# A nanobody against a Hyphomicrobiales signal recognition particle protein

We began with a nanobody whose three CDR loops lay against a largely helical target, listed as signal recognition particle from Hyphomicrobiales and possibly just one domain of it. Every structure was predicted and every binding outcome inferred from those structures, with nothing measured.

Target: MNKLVMIGMTFLLLGANAQAQDFEMMQLAQNLGDVLASEEPCGLTYDQDAIAAFIADKVPADDMGFNSDLSTMTMGASYMFANMSGSQKTAHCAQTERVAKSYGFIQ

Starting binder: QVQLVESGGGLVQAGGSLRLSCAASGFPNSNLDGRWYRQAPGKEREWVAAIFVFVGKDYYADSVKGRFTISRDNAKNTVYLQMNSLKPEDTAVYYCNVHTGFLFLPGLNYWGQGTQVTVSA

Co-folded model of the target and the binder:
Amino acid sequence: MNKLVMIGMTFLLLGANAQAQDFEMMQLAQNLGDVLASEEPCGLTYDQDAIAAFIADKVPADDMGFNSDLSTMTMGASYMFANMSGSQKTAHCAQTERVAKSYGFIQ
Amino acid sequence: QVQLVESGGGLVQAGGSLRLSCAASGFPNSNLDGRWYRQAPGKEREWVAAIFVFVGKDYYADSVKGRFTISRDNAKNTVYLQMNSLKPEDTAVYYCNVHTGFLFLPGLNYWGQGTQVTVSA
Repeated sequence: MNKLVMIGMTFLLLGANAQAQDFEMMQLAQNLGDVLASEEPCGLTYDQDAIAAFIADKVPADDMGFNSDLSTMTMGASYMFANMSGSQKTAHCAQTERVAKSYGFIQ
Repeated sequence: QVQLVESGGGLVQAGGSLRLSCAASGFPNSNLDGRWYRQAPGKEREWVAAIFVFVGKDYYADSVKGRFTISRDNAKNTVYLQMNSLKPEDTAVYYCNVHTGFLFLPGLNYWGQGTQVTVSA
């Protein structure tokens, strides 16, 4: 009795999360794009295998639009970085390093 | 100093419409993404809508899809939420949230103080 009810509730919860997943994937593309765009101008060097592993872990294999969205977000982040003051760039790069470490892209 | 000011809330009968505005100031540029959340008494804050400027995409919670439209006026640095066909269950305090997408600002999310929307039966 309880196992059958839990299975039914699990299916309903998965169906209810479809729009939240699309929003969350776009947020991921935005945040990742910012981190990737900041690599060169912040003087960082990311582990390429770690980036691939992060995407494989976070992005469903059937999300056919993610790489295009990521590319666009990365370009937008580069534009925003170029318009920062020197002090804003310094603060941004310090935070980018912390996030890149959290993502596993650098030690 | 970064500030977000929501406006446009009020009391409306079911089936009516309201347009919420979120004016952003103190940000380094005008290309900010916008998000709306709401919180009814005794409930957790829930996401309502988001607009992502650089990809030109907008997203909606299932409960408001087809009734609400998020939009942005880049020149005014203002995000809007057009709410049509309002229902009593839409009653909540609505919060504007701006996510910079850039990691240099502490607490990457900025929130307004909220605007009350009340939908009477």

Numbering ran sequentially along each chain, without an antibody scheme. The binder's CDR2 covered target Phe23, Met26 and Met73, its CDR1 hydrogen-bonded to target Gln30, and its CDR3 reached target Asp34 and Met80. Each mutant was compared with its parent sequence, the best design up to that point.

Mutant 1. We start in CDR3, with p.Leu103Ser/p.Phe104Ala. The leucine had a backbone hydrogen bond to target Asp34, while the phenylalanine grazed target His92 and Gln95. The prediction: a better binder, which became the parent sequence. Ser103 made little contact, but Ala104 settled against target Asn31 and binder Leu105 reached target Val99. Smaller side chains may have let the loop sit more comfortably.

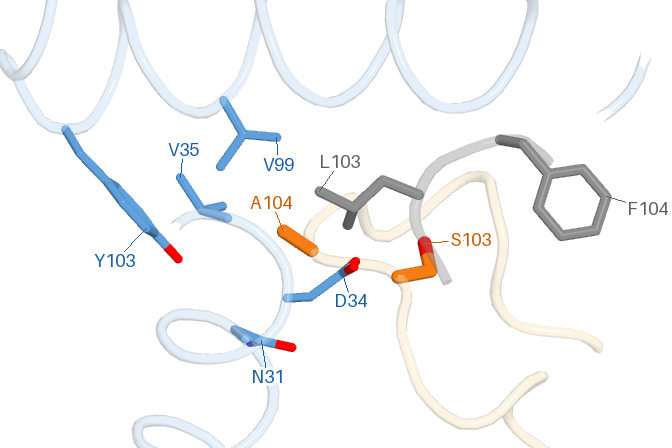
The p.Leu103Ser/p.Phe104Ala edits, with old side chains in gray overlaid on the new pose, new ones in orange, and target Asn31, Asp34 and Val99 in blue. Only one of the repeated predictions is pictured each time, with dashes for its possible hydrogen bonds; only those that persist from model to model count as bonds in the text.

Mutant 2. In p.Val55Glu/p.Ala104Leu, the CDR2 valine had rested on target Met26, Thr72 and Met73, and the alanine on target Asn31. This variant lost a great deal of predicted affinity. Leu104 found target Asp34, Val35 and Val99, while Glu55 lay close to target Asp69, where repulsion between like charges probably hurt.

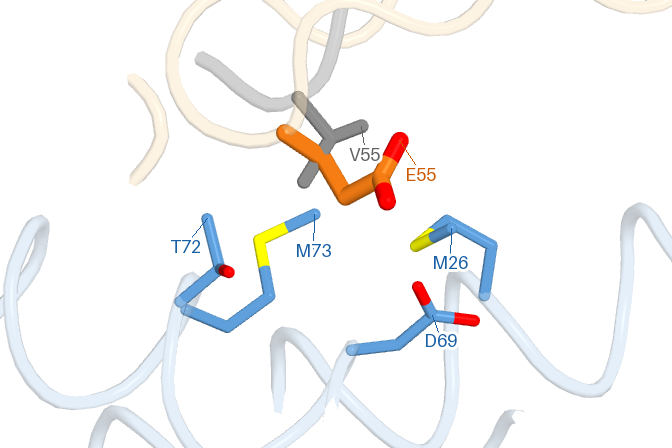
The p.Val55Glu edit beside target Met26, Asp69, Thr72 and Met73.

Mutant 3. Next, p.Ser103Leu/p.Ala104Leu replaced two small residues near target Asn31. Modelled binding trailed that of the parent sequence. Leu103 recovered the backbone bond to target Asp34, and Leu104 spread over target His92, Gln95, Thr96 and Val99. However, binder Leu105 came off that valine, suggesting competition for space within the loop.

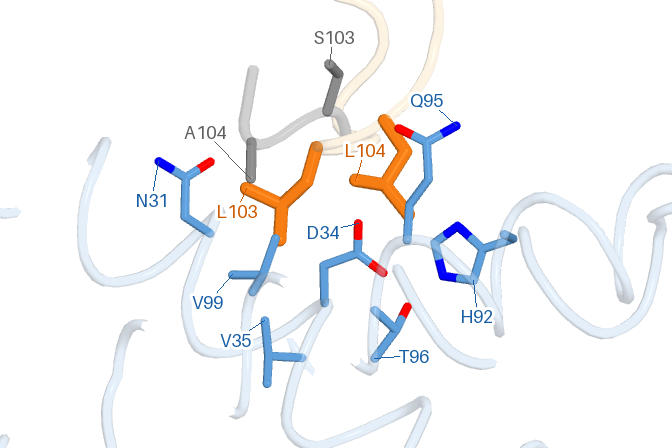
The p.Ser103Leu/p.Ala104Leu edits with target Asn31, Asp34, His92 and Val99.

Mutant 4. With p.Phe52Gln/p.Ser103Thr, we changed a CDR2 ring lying across target Phe23, Met26, Gln27, Gln30 and Met73, and a serine brushing target Asn31 and Asp34. The computed result: a far worse binder. It could not be placed reliably, so contacts offered no explanation, though a polar amide was plausibly a poor substitute on that hydrophobic patch.

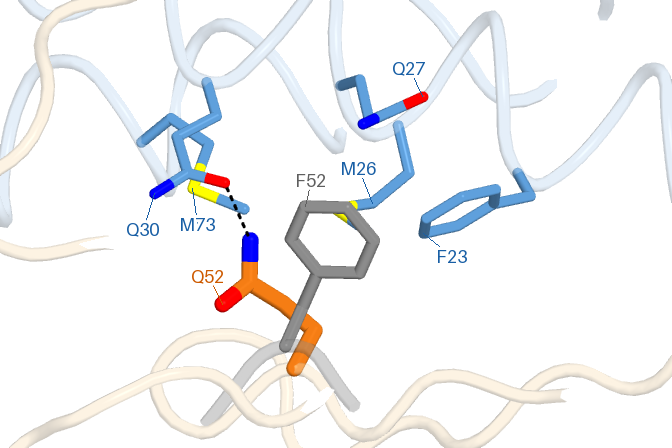
The p.Phe52Gln edit with target Phe23, Met26 and Met73.

Mutant 5. Before p.Arg35Ser/p.Tyr59Lys, the CDR1 arginine touched target Phe23 and Gln27 and hydrogen-bonded to Gln30, and the CDR2 tyrosine covered target Asp22, Phe23 and Met26. The variant lost affinity in the prediction. The pose shifted, Ser35 held no lasting contact, and Lys59 formed a salt bridge with target Asp22. That bridge apparently could not repay both positions leaving target Phe23.

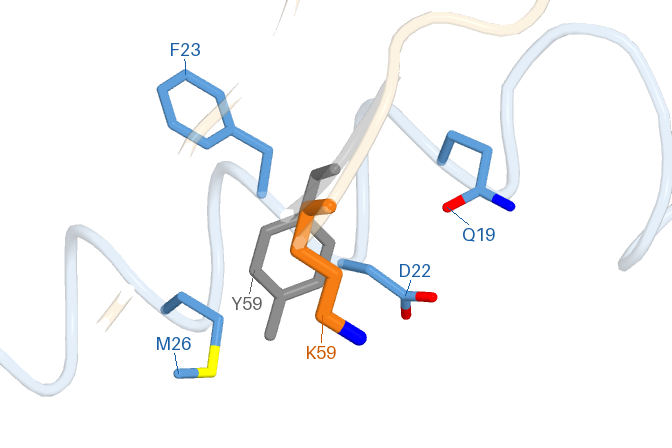
The p.Tyr59Lys edit near target Asp22, Phe23 and Met26.

Mutant 6. The pair p.Asn31Leu/p.Arg35Met changed the same arginine and the binder's own Asn31, which skimmed target Met80. Predicted binding resembled that of the parent sequence, which was retained. Leu31 found no steady partner, while Met35 stayed on target Phe23 without bonding to Gln30. This hinted that the arginine's hydrogen bond was dispensable.

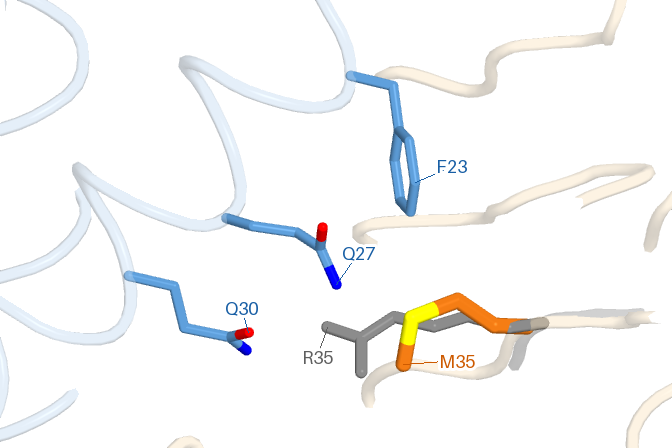
The p.Arg35Met edit beside target Phe23, Gln27 and Gln30.

Mutant 7. In p.Leu32Ala/p.Phe54Leu, the CDR1 leucine had no consistent target contact, and the CDR2 phenylalanine lay on target Thr72 and Gly76. The prediction: a better binder, so both edits were carried forward. Ala32 stayed off the target, Leu54 kept target Thr72, and binder Pro28 and Asp62 reached target Met80 and Ala16, respectively. Binder Phe52 meanwhile left target Gln27 and Gln30, so the contacts gave no clear reason for the gain.

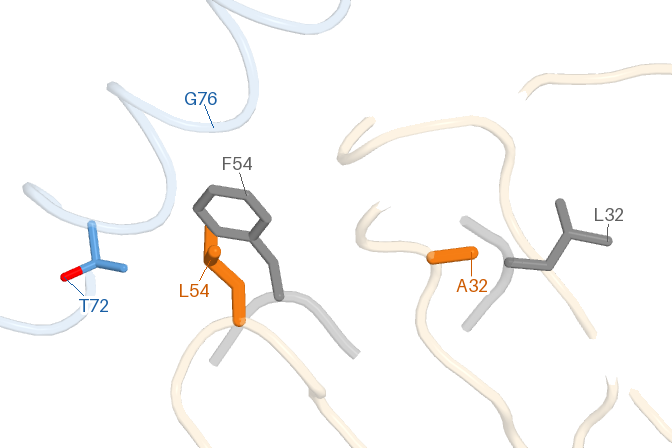
The p.Leu32Ala/p.Phe54Leu edits with target Thr72 and Gly76.

Mutant 8. Then came p.Phe52Met/p.Gly101Ser, replacing the ring on target Phe23, Met26 and Met73 and a CDR3 glycine just reaching target Met80. This variant's computed affinity fell sharply. Met52 held only target Met26, and Ser101 made glancing contacts. A flexible chain, even a hydrophobic one, probably could not cover the patch as a flat ring did.

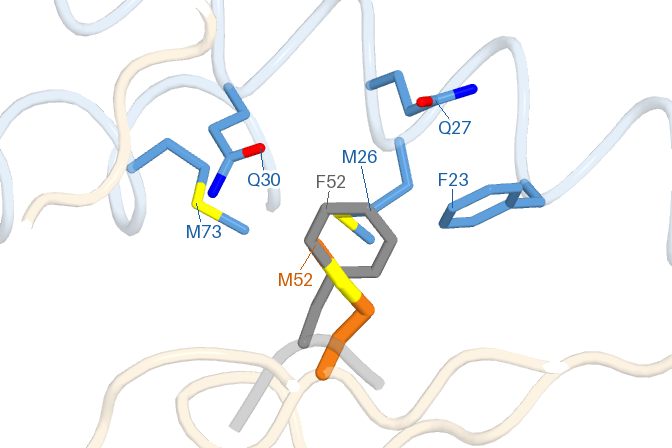
The p.Phe52Met edit among target Phe23, Met26 and Met73.

Mutant 9. The edits p.Asp33Asn/p.Phe52Met removed that ring again and neutralized a CDR1 aspartate hydrogen-bonded to target Gln30. Modelled binding fell far behind that of the parent sequence. No trustworthy pose emerged, and the effect of Asn33 could not be separated from that of Met52.

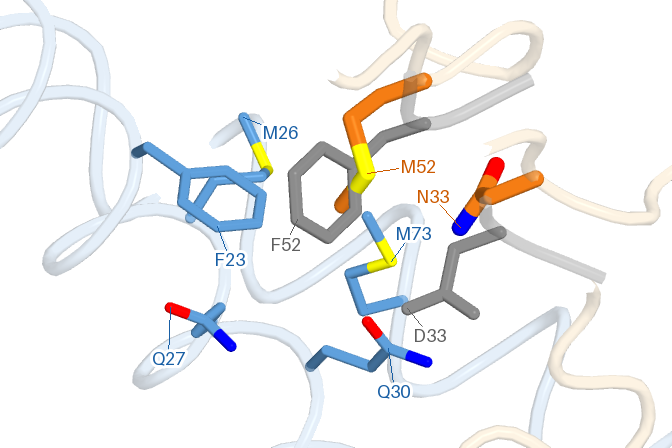
The p.Asp33Asn/p.Phe52Met edits with target Phe23, Met26 and Gln30.

Mutant 10. Back in CDR3, p.Ala104Val/p.Gly107Glu changed an alanine with a backbone hydrogen bond to target Asn31 and a glycine with no regular partner. The computed result: a better binder, and the new parent sequence. Val104 touched target Asn31 and Val99, and Glu107 formed a salt bridge with target Arg98, although binder Arg35 lost its bond to target Gln30. Modest extra hydrophobic bulk, complementary charge or both may have helped.

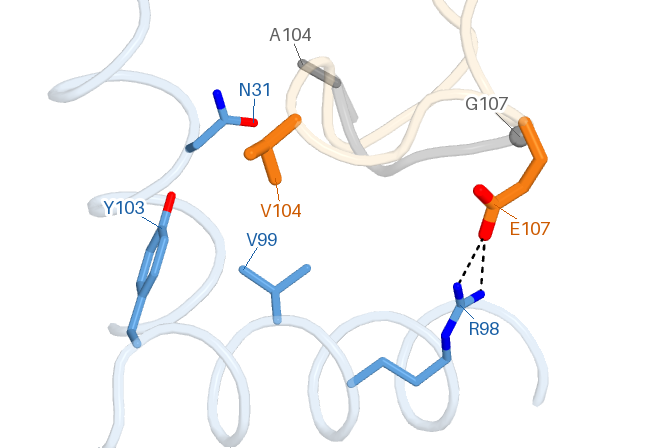
The p.Ala104Val/p.Gly107Glu edits beside target Asn31, Arg98 and Val99.

Mutant 11. With p.Leu54Gly/p.Glu107Ser, we changed that glutamate and the leucine resting on target Thr72 and Met73. The variant lost predicted affinity. Neither new residue kept steady contact, so the missing packing, the missing salt bridge or both could have been responsible.

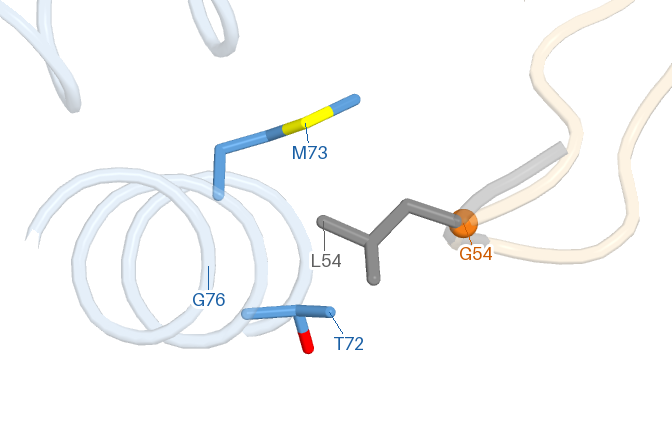
The p.Leu54Gly edit near target Thr72, Met73 and Gly76.

Mutant 12. Before p.Phe52Val/p.Ser103His, the ring covered target Phe23, Met26, Gln27 and Gln30, and the serine hydrogen-bonded to target Asn31. Expected binding lagged far behind that of the parent sequence. Val52 reached only target Met26, His103 bonded to target Gln30 and Asp34, and binder Phe102 picked up target Ala77, Met80 and Phe81. Valine was probably too short, though the rearranged CDR3 contacts may also have mattered.

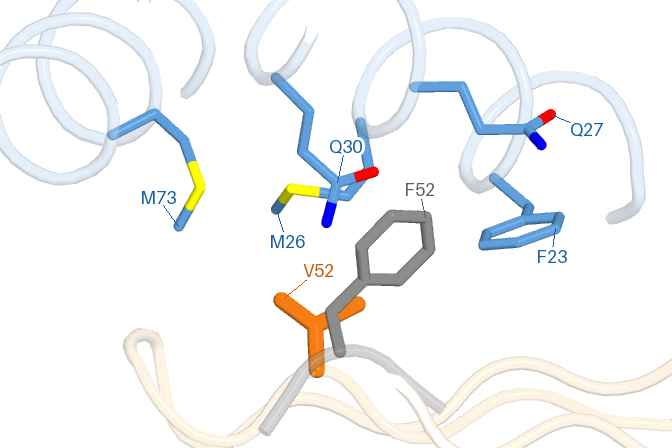
The p.Phe52Val edit with target Phe23, Met26, Gln27 and Gln30.

Mutant 13. In p.Ser30Arg/p.Phe102Thr, the CDR1 serine had grazed target Met80, while the CDR3 phenylalanine by now nestled among target Asp34, Val35, His92, Gln95, Thr96 and Val99. The prediction: a much worse binder. Arg30 hydrogen-bonded to target Tyr79, but Thr102 only brushed target Asn31 and Val99, likely leaving the site between helices underfilled.

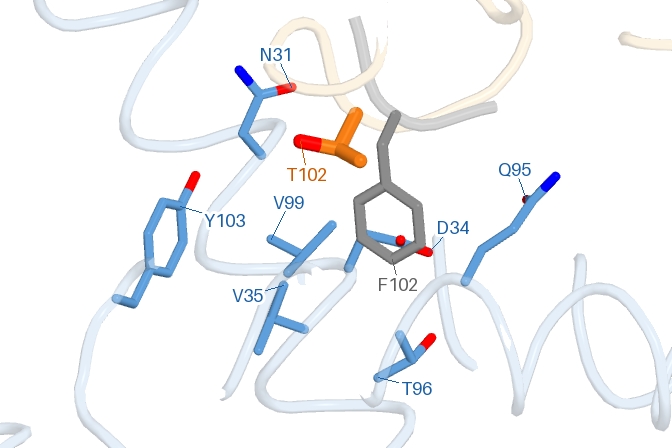
The p.Phe102Thr edit among target Asp34, Val35, Gln95 and Val99.

Mutant 14. Next, p.Arg35Lys/p.Leu108Pro replaced the arginine on target Phe23 and a CDR3 leucine on target Gln95. The variant's modelled affinity dropped. Lys35 kept target Phe23, added Gln27 and bonded to Gln30, whereas Pro108 lost touch with the target. Lost packing or proline's constrained backbone may have been the cost, but neither edit was tested alone.

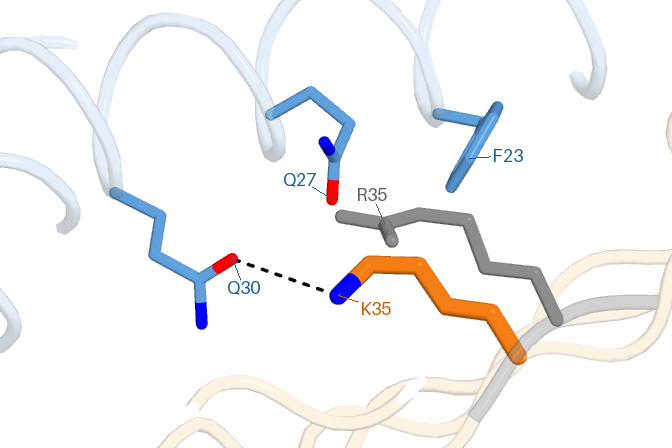
The p.Arg35Lys edit beside target Phe23, Gln27 and Gln30.

Mutant 15. The edits p.Ala50Ser/p.Tyr59Asp changed two CDR2 residues on target Phe23, the tyrosine also touching target Asp22 and Met26. Predicted binding trailed that of the parent sequence by a wide margin. The binder shifted, with Ser50 bonding to target Thr72 and Asp59 scarcely reaching target Met75. Polar replacements probably undid the packing around target Phe23, and target Asp22 may have repelled the new acid.

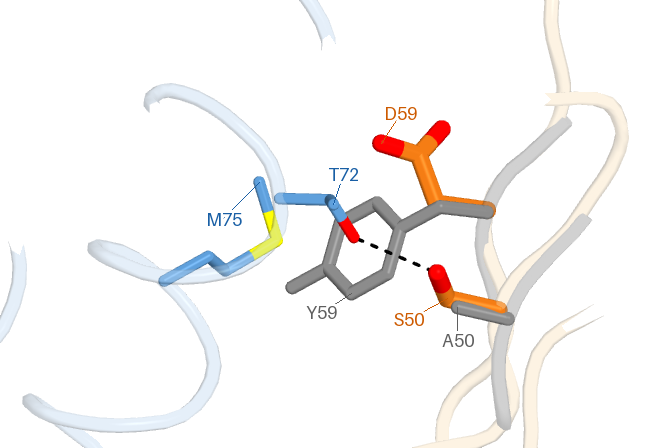
The p.Ala50Ser/p.Tyr59Asp edits with target Thr72 and Met75.

Mutant 16. With p.Arg35Gly/p.Phe102Leu, we replaced the arginine on target Phe23 and the ring spanning target Val35, His92 and their neighbours. This variant lost substantial affinity in the prediction. Gly35 had no stable contact, and Leu102 touched target Asn31, Asp34, Gln95 and Val99 but missed Val35, His92 and Thr96. Thinner packing at both sites was the likely cause.

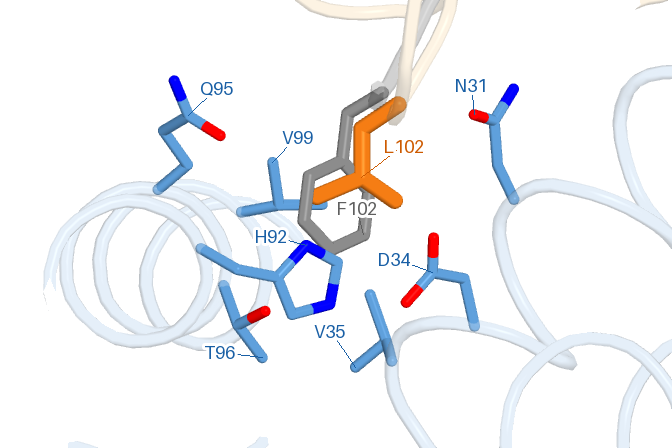
The p.Phe102Leu edit among target Val35, His92, Thr96 and Val99.

Mutant 17. The pair p.Phe52Ser/p.Val55Leu changed the ring on target Phe23, Met26, Gln27 and Gln30, and the valine on target Met26, Thr72 and Met73. Computed binding fell far short of that of the parent sequence. In a shifted pose, Ser52 merely skimmed target Met73, Leu55 lay on target Asp69, Thr72 and Met73, and binder Asp33 lost its bond to target Gln30. The ring had presumably helped hold the binder in place.

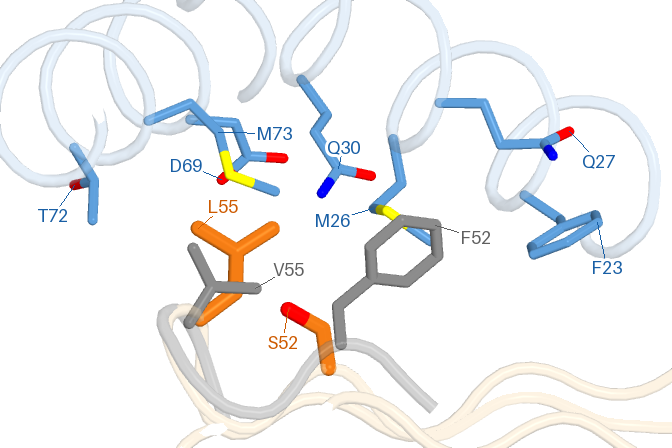
The p.Phe52Ser/p.Val55Leu edits with target Phe23, Met26, Asp69 and Met73.

The best design was therefore mutant 10, carrying p.Leu32Ala/p.Phe54Leu/p.Leu103Ser/p.Phe104Val/p.Gly107Glu relative to the start. It was predicted to bind far better than the starting design, with a confidently modelled interface.

Final binder: QVQLVESGGGLVQAGGSLRLSCAASGFPNSNADGRWYRQAPGKEREWVAAIFVLVGKDYYADSVKGRFTISRDNAKNTVYLQMNSLKPEDTAVYYCNVHTGFSVLPELNYWGQGTQVTVSA

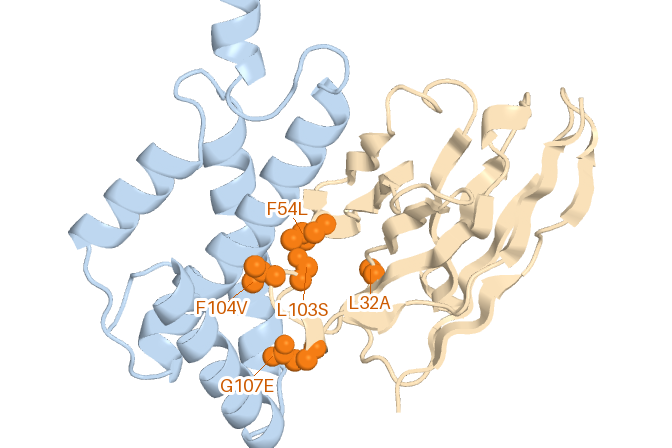
The final complex, with the target pale blue, the binder pale orange and side chains differing from the start as orange spheres.

So what did this target want? The predictions favored two aromatic anchors: binder Phe52 on target Phe23 and Met26, and binder Phe102 among target Val35, His92 and Val99. Every mutant replacing either fared far worse, although each carried a second edit. Around the first anchor, they favored a small Ala50, an aromatic Tyr59, aliphatic Leu54 and Val55, and a long side chain at binder position 35. Around the second, they favored a small polar Ser103, a compact hydrophobic Val104 and leucines at 105 and 108. Binder Asp33, Lys57 and Glu107 supplied polar partners for target Gln30, Asp69 and Arg98, respectively.

The predictions argued against acids at binder positions 55 and 59, near the target's own aspartates, against leucine at 104 or proline at 108, and against trading broad hydrophobic packing for a new hydrogen bond or salt bridge.